Minibinder design against a Parcubacteria cytidyltransferase-like protein

The target is a cytidyltransferase-like domain-containing protein from the Parcubacteria group.

Target sequence: MLPDTIAEPIKGKKVMVFGVFDGLHEGHRSFLSQARGLGDYVIAVVARDEVVEKLKGRSPLRPLESRIEELRKSGVIGEAVAGDTEPGRYSMVEAHRPAVIAFGYDQDALRADFMSRLDRFDFQIDVLVLKSFEPEKYHSSRMR

Starting binder sequence: MSRARLIGREIIRLDGYLFPVEAYGSPDTDRIIVEVPAVRDPDGEEGPYFFARSVRRDDNSAEAILAQMREYAEAALRQ

Predicted complex (target, then binder):
Amino acid sequence: MLPDTIAEPIKGKKVMVFGVFDGLHEGHRSFLSQARGLGDYVIAVVARDEVVEKLKGRSPLRPLESRIEELRKSGVIGEAVAGDTEPGRYSMVEAHRPAVIAFGYDQDALRADFMSRLDRFDFQIDVLVLKSFEPEKYHSSRMR
Amino acid sequence: MSRARLIGREIIRLDGYLFPVEAYGSPDTDRIIVEVPAVRDPDGEEGPYFFARSVRRDDNSAEAILAQMREYAEAALRQ
Repeated sequence: MLPDTIAEPIKGKKVMVFGVFDGLHEGHRSFLSQARGLGDYVIAVVARDEVVEKLKGRSPLRPLESRIEELRKSGVIGEAVAGDTEPGRYSMVEAHRPAVIAFGYDQDALRADFMSRLDRFDFQIDVLVLKSFEPEKYHSSRMR
Repeated sequence: MSRARLIGREIIRLDGYLFPVEAYGSPDTDRIIVEVPAVRDPDGEEGPYFFARSVRRDDNSAEAILAQMREYAEAALRQ
């Protein structure tokens, strides 16, 4: 009865997330912790400097390798990998075959782009949106 | 190049929540995308839970798709 009422961790279930991760903060840690709750193993796909610059007009504050290293040292993910050099390729989704892809509340454009390609993968993928981390509004939004 | 199109829409009502379900298909793939854009209380918003899943087209009856989404909805409410 207990397994029917409490979700049991699914062995080997891969969860993939995307982000720039330009300096880990509490919001990122909440996001990654929620993603880990969806499976056993989180793969963080880190946007390359040139992709961020092309899409947003500004380079990240930290180079790709530093962003990846900080994620690896954080203790909250299983693997951090670089994203594609060209947006929209999603080569790591084919390579890793995640069961779940989770997007942050603030990633609607990226999610829409991925959703336009979801039917091209020959395996089942569940796509979810995770809640934003706001422990208390006056704490997180006013601390800037 | 063909694009996925809306091929069905339904609302699952479960335990007072509404689960709007949308199905998208493309003629050049053998998969259908099933989406729940948001889960809503009839009187307001109750935390938007976007969910989508790709399924094989060969199990593409509207009844089968809705049964899968009802299972998802039930599981989501028990988390």

All structures and binding outcomes described here were computed rather than measured.

Variant 1. After A52→Q, the predicted affinity for the target was lower. In the binder's fourth strand, A52 had packed against target M115 and made a backbone hydrogen bond with target V127. The glutamine only grazed target R111 and V127, and the pose shifted. A longer, polar side chain probably fitted poorly against this nonpolar surface. The starting sequence remained the working design.

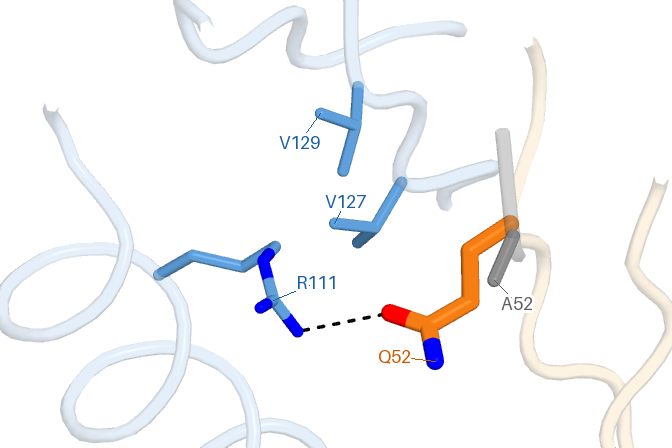
A52→Q near target R111, V127 and V129, with the old binder laid onto the new pose, the old side chain gray, the new one orange and target residues blue. In every panel, a dashed line is a polar contact in that particular model; the text follows the consensus of the predictions, so the two can differ.

Variant 2. Introducing T29→I/Q79→Y into the binder increased its predicted affinity. The terminal glutamine had made no steady contact, whereas Y79 packed against target L38, V100, D126 and L128 and hydrogen-bonded to K13 and D126. Tyrosine suits such a mixed patch, offering both a ring and a hydroxyl. In the loop, I29 still touched target D119 but lacked the threonine's hydrogen bond. The substitutions were not tested separately, and both entered the working design.

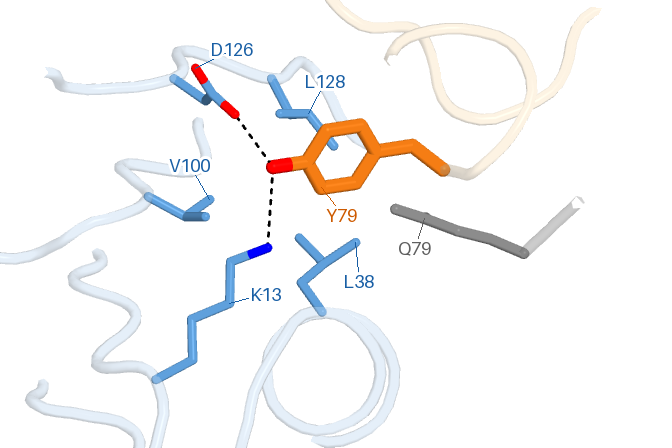
Q79→Y with target K13, L38, V100, D126 and L128, the old binder laid onto the new pose.

Variant 3. When V55→Q was introduced into the working design, predicted binding was weakened. Both residues merely brushed target Q124, and binder R31 lost its packing on target F123. The direct contacts explain little, though valine's preference for strands may have mattered. V55 was kept.

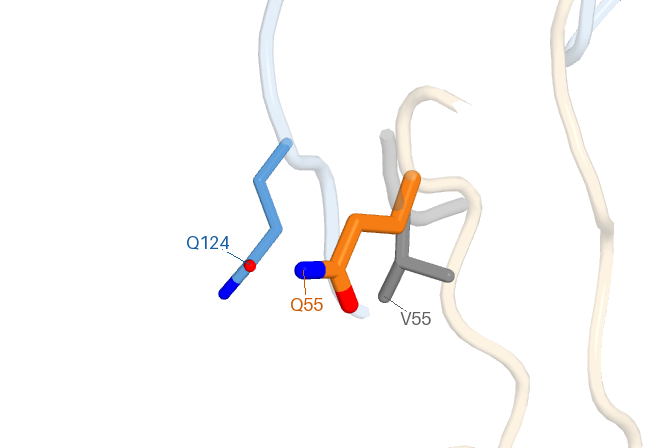
V55→Q beside target Q124.

Variant 4. After F50→E/S54→Y, the predicted affinity was far lower, and no reliable pose emerged. Binder S54 had sat against target L118 and hydrogen-bonded to the backbone of F123 and I125, while binder F50 lay lightly against target V127 and L128. A bulky ring may have crowded the serine's site, or a carboxylate may have been unwelcome beside nonpolar residues. Neither substitution was retained.

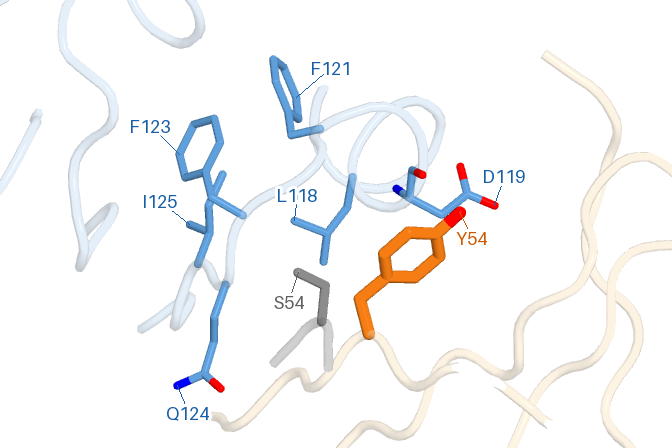
S54→Y with target L118, D119, F121, F123, Q124 and I125, the variant laid onto the earlier design's pose.

Variant 5. Introducing P48→A/Y49→W/Y79→N decreased the predicted affinity. None of the new residues held a steady contact with the target. Binder P48 had only skimmed target V129, but Y49 had paired with its backbone and packed on target V129 and K131, and Y79 had covered the patch around target V100. Losing either tyrosine could account for the decline. The working design was unchanged.

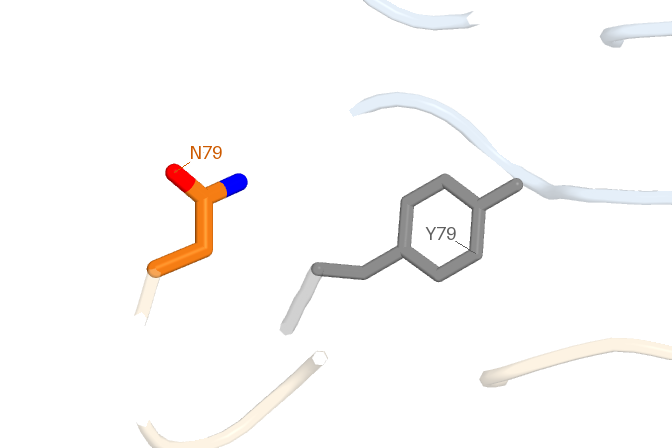
Y79→N, with the old binder laid onto the new pose and no target residue close enough to draw.

Variant 6. With F51→R/Y79→Q in the working design, modelled binding was weakened. R51 packed on target L128, which the phenylalanine had only grazed, but Q79 made none of the tyrosine's contacts. Binder R31 also lost its hydrogen bond to the backbone of target F121. Together with variant 5, this suggested that an amide could not replace the ring at 79, although neither test isolated that position. Both substitutions were dropped.

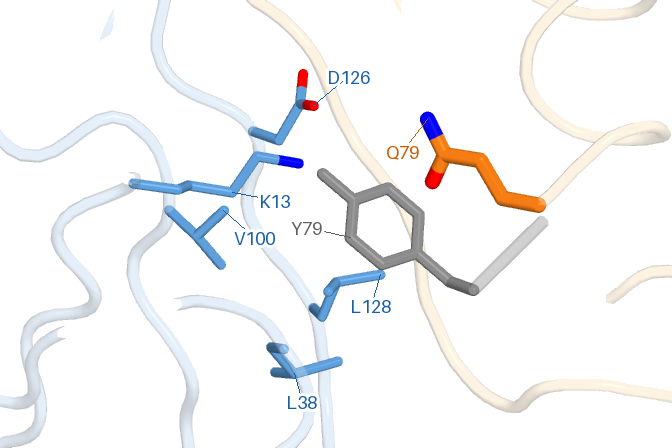
Y79→Q with target K13, L38, V100, D126 and L128.

Variant 7. After A4→Y/I29→N/Q68→D, the predicted affinity was higher. Binder A4, in the N-terminal loop, had made no steady contact, whereas Y4 packed on target D119 and hydrogen-bonded to it. N29 touched that aspartate more lightly than the isoleucine had, and helix position 68 stayed clear of the target. The tyrosine offered the most visible explanation, but the gain belonged to the set, which was carried forward whole.

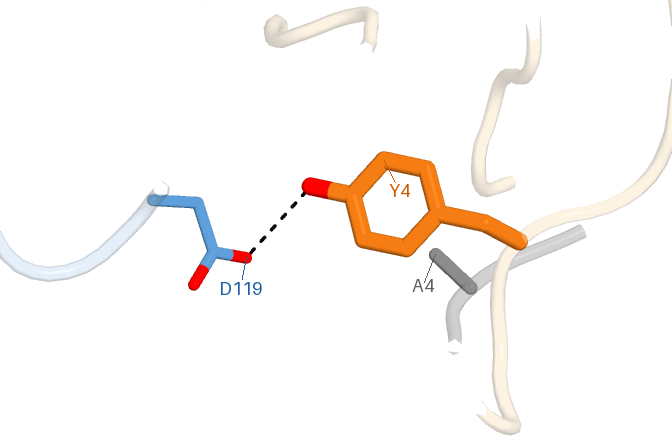
A4→Y beside target D119.

Variant 8. Introducing Y49→F/F50→W/F51→A greatly decreased the predicted affinity. W50 kept the phenylalanine's contacts with target R111 and V129 and added M115 and V127. Its neighbors, however, loosened: F49 lost the backbone pairing with target V129, and A51 gave up the packing on target D126 and L128. The pose shifted, and binder Y79 left target V100. The losses on either side may have outweighed the added packing, and the variant was set aside.

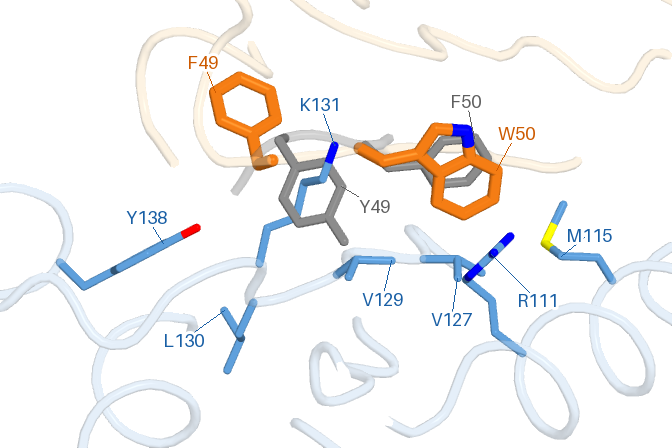
F50→W and Y49→F with target R111, M115, V127, V129, L130, K131 and Y138.

Variant 9. When R31→K/G47→Y was introduced, predicted binding was weakened. Like the arginine, K31 packed on target D119 and hydrogen-bonded to the backbone of target F121, and it also reached the D119 backbone. Y47 did no more than the glycine, skimming target K131. The pose moved, and binder G44 lost its hydrogen bond to K131. Replacing a flexible glycine may have distorted this loop, but the lysine could not be excluded as a cause. Neither was kept.

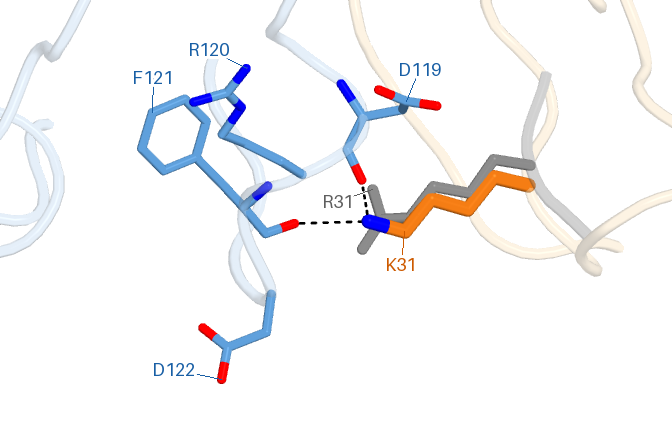
R31→K with target D119, R120, F121 and D122.

Variant 10. After P48→M, the computed affinity was far lower. Both side chains packed on target L128, and binder N29 even gained a hydrogen bond to target D119, so the contacts did not explain the drop. Proline may have been holding the loop in shape just before the fourth strand. It stayed in the working design.

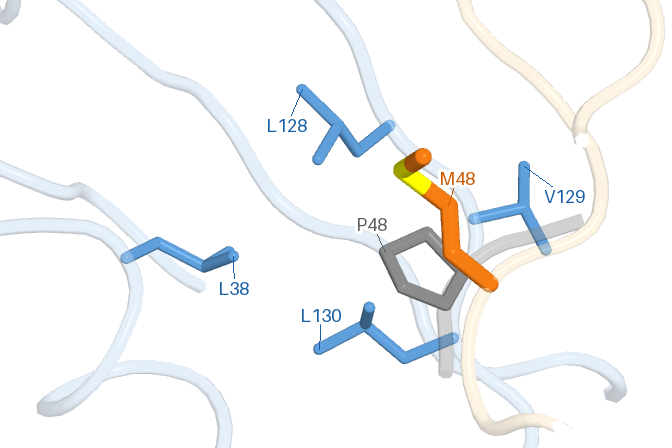
P48→M with target L38, L128, V129 and L130.

Variant 11. Introducing D28→R increased the predicted affinity. The loop aspartate no longer had a steady partner, whereas R28 formed a salt bridge with target D119 and packed on D119 and R120. Binder Y4 also gained contacts with target M115 and S116. A positive charge near the target aspartate apparently outweighed any repulsion from nearby target R120. R28 joined the working design.

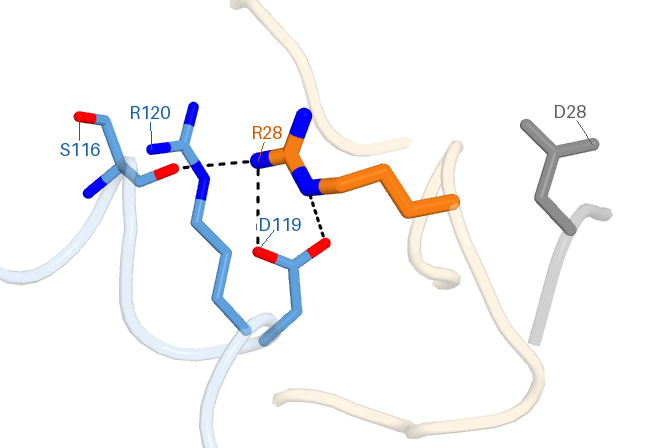
D28→R with target S116, D119 and R120, the old binder laid onto the new pose.

Variant 12. With F50→Y/A52→Y, modelled binding was greatly weakened. Y50 reproduced the phenylalanine's contacts with target R111 and V129, and Y52 kept the alanine's while adding packing on target V127. Yet the pose shifted, and binder Y4 came away from target M115 and S116. A ring at 52 may have displaced the binder, in keeping with variant 1, though the hydroxyl at 50 could also have contributed. The pair was discarded.

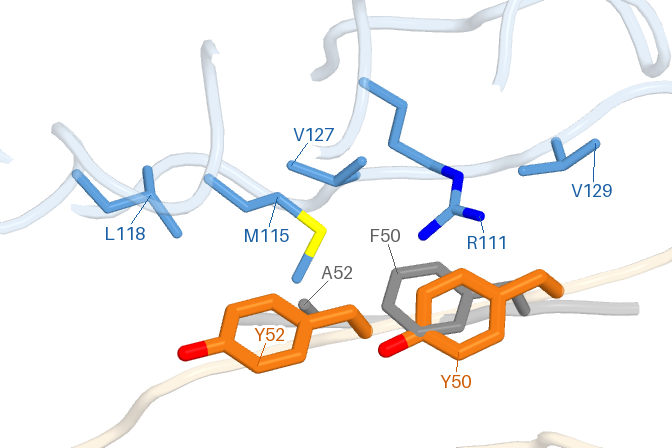
A52→Y and F50→Y with target R111, M115, L118, V127 and V129.

Variant 13. After R28→E/Y49→F/F51→A, the predicted affinity was much lower. E28 made no steady contact, forfeiting the salt bridge with target D119. F49 held only target K131, and A51 paired with the backbone of target V129, suggesting that the strand had slipped in the shifted pose. Y49→F/F51→A had also featured in variant 8, which cast suspicion on that pair as well as on the charge reversal. The working design stood.

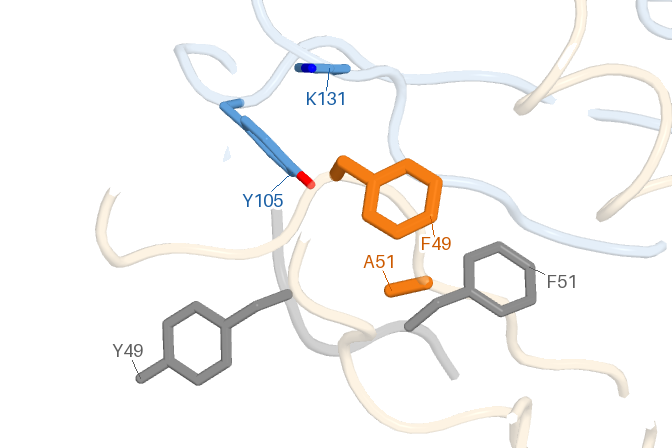
Y49→F and F51→A with target Y105 and K131, the old binder laid onto the new pose.

Variant 14. Introducing Y4→K/A52→L sharply decreased the predicted affinity. Y4 had packed on target M115, S116 and D119 and hydrogen-bonded to both backbone and side chain in that helix. K4 found no steady contact despite its complementary charge. The binder adopted a different pose, with L52 on target L128 instead of M115. Either the lost ring or the added bulk could have been responsible, and neither substitution was kept.

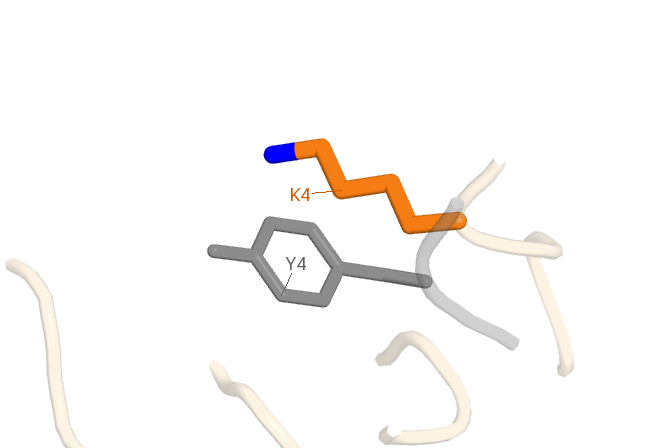
Y4→K, with the old binder laid onto the new pose and no target residue near enough to draw.

Variant 15. When R53→W was introduced, predicted binding was severely weakened, and the complex could not be modelled with confidence. From the fourth strand, R53 had packed on target Q124 and formed a salt bridge with target D126. Tryptophan removed the charge and put a rigid, bulky ring against polar residues, which probably explained the loss. R53 was retained.

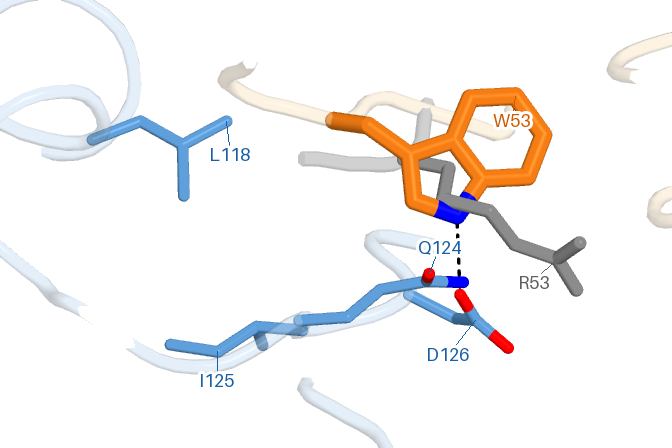
R53→W with target L118, Q124, I125 and D126.

Variant 16. After F50→W, the predicted affinity was higher. The indole kept the packing on target R111 and V129 and the backbone pairing with V129, while extending to M115, V127 and L128. Binder E35 lost its contact with target M115. The larger ring appeared to cover this mostly nonpolar surface more fully, implying that the trouble in variant 8 came from the accompanying substitutions or their combination with it. W50 entered the working design.

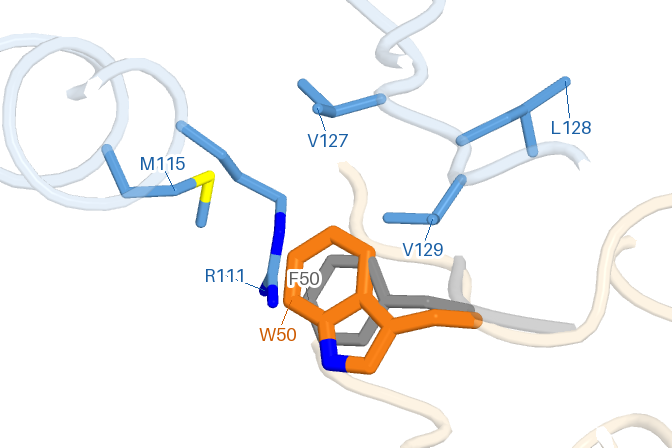
F50→W with target R111, M115, V127, L128 and V129.

Variant 17. Introducing R31→I greatly decreased the predicted affinity. R31 had packed on target D119 and D122 and hydrogen-bonded to the backbone of target F121 and F123. Isoleucine kept only the D119 packing, and a new salt bridge from binder R3 to that residue did not compensate. This acidic target loop seemed to need a long hydrogen-bond donor, so R31 was kept.

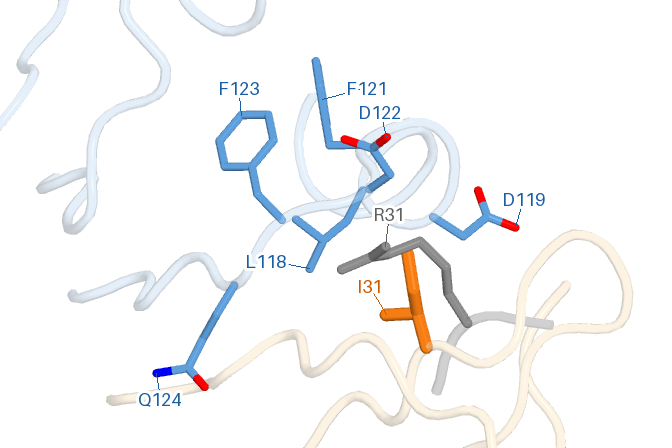
R31→I with target L118, D119, F121, D122, F123 and Q124.

The best design overall was variant 16, which differed from the start by A4→Y/D28→R/T29→N/F50→W/Q68→D/Q79→Y. It was predicted to bind far better than the starting binder, with a confidently modelled interface.

Final binder sequence: MSRYRLIGREIIRLDGYLFPVEAYGSPRNDRIIVEVPAVRDPDGEEGPYWFARSVRRDDNSAEAILADMREYAEAALRY

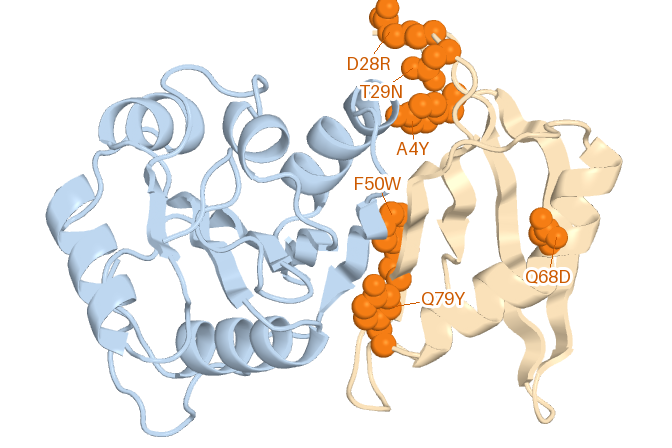
The whole final complex, with the target pale blue, the binder pale orange and side chains that differ from the start shown as orange spheres.

The predictions favored a binder whose strand, at positions 49 to 54, paired with the target backbone from I125 to V129. Along it, they preferred tryptophan at 50 against target R111, M115 and V127, alanine at 52 against target M115, and arginine at 53 opposite target D126. Aromatic Y49 and F51 and small S54 also appeared worth keeping, although each was changed only in combination.

Around target D119, the predictions favored hydrogen-bond donors: tyrosine at 4, arginine at 28, and arginine at 31 reaching the backbone of target F121 and F123. In the final model, R28 packed on target R120 without its earlier salt bridge, so that particular bond was uncertain. Tyrosine at 79 was the preferred cover for target L38, V100, D126 and L128.

The predictions disfavored larger residues at 52, tryptophan at 53, isoleucine at 31, methionine in place of P48 and glutamine in place of V55. Changing Y49 and F51 together was also best avoided, and added contacts were no assurance of better predicted binding when the pose moved to accommodate them.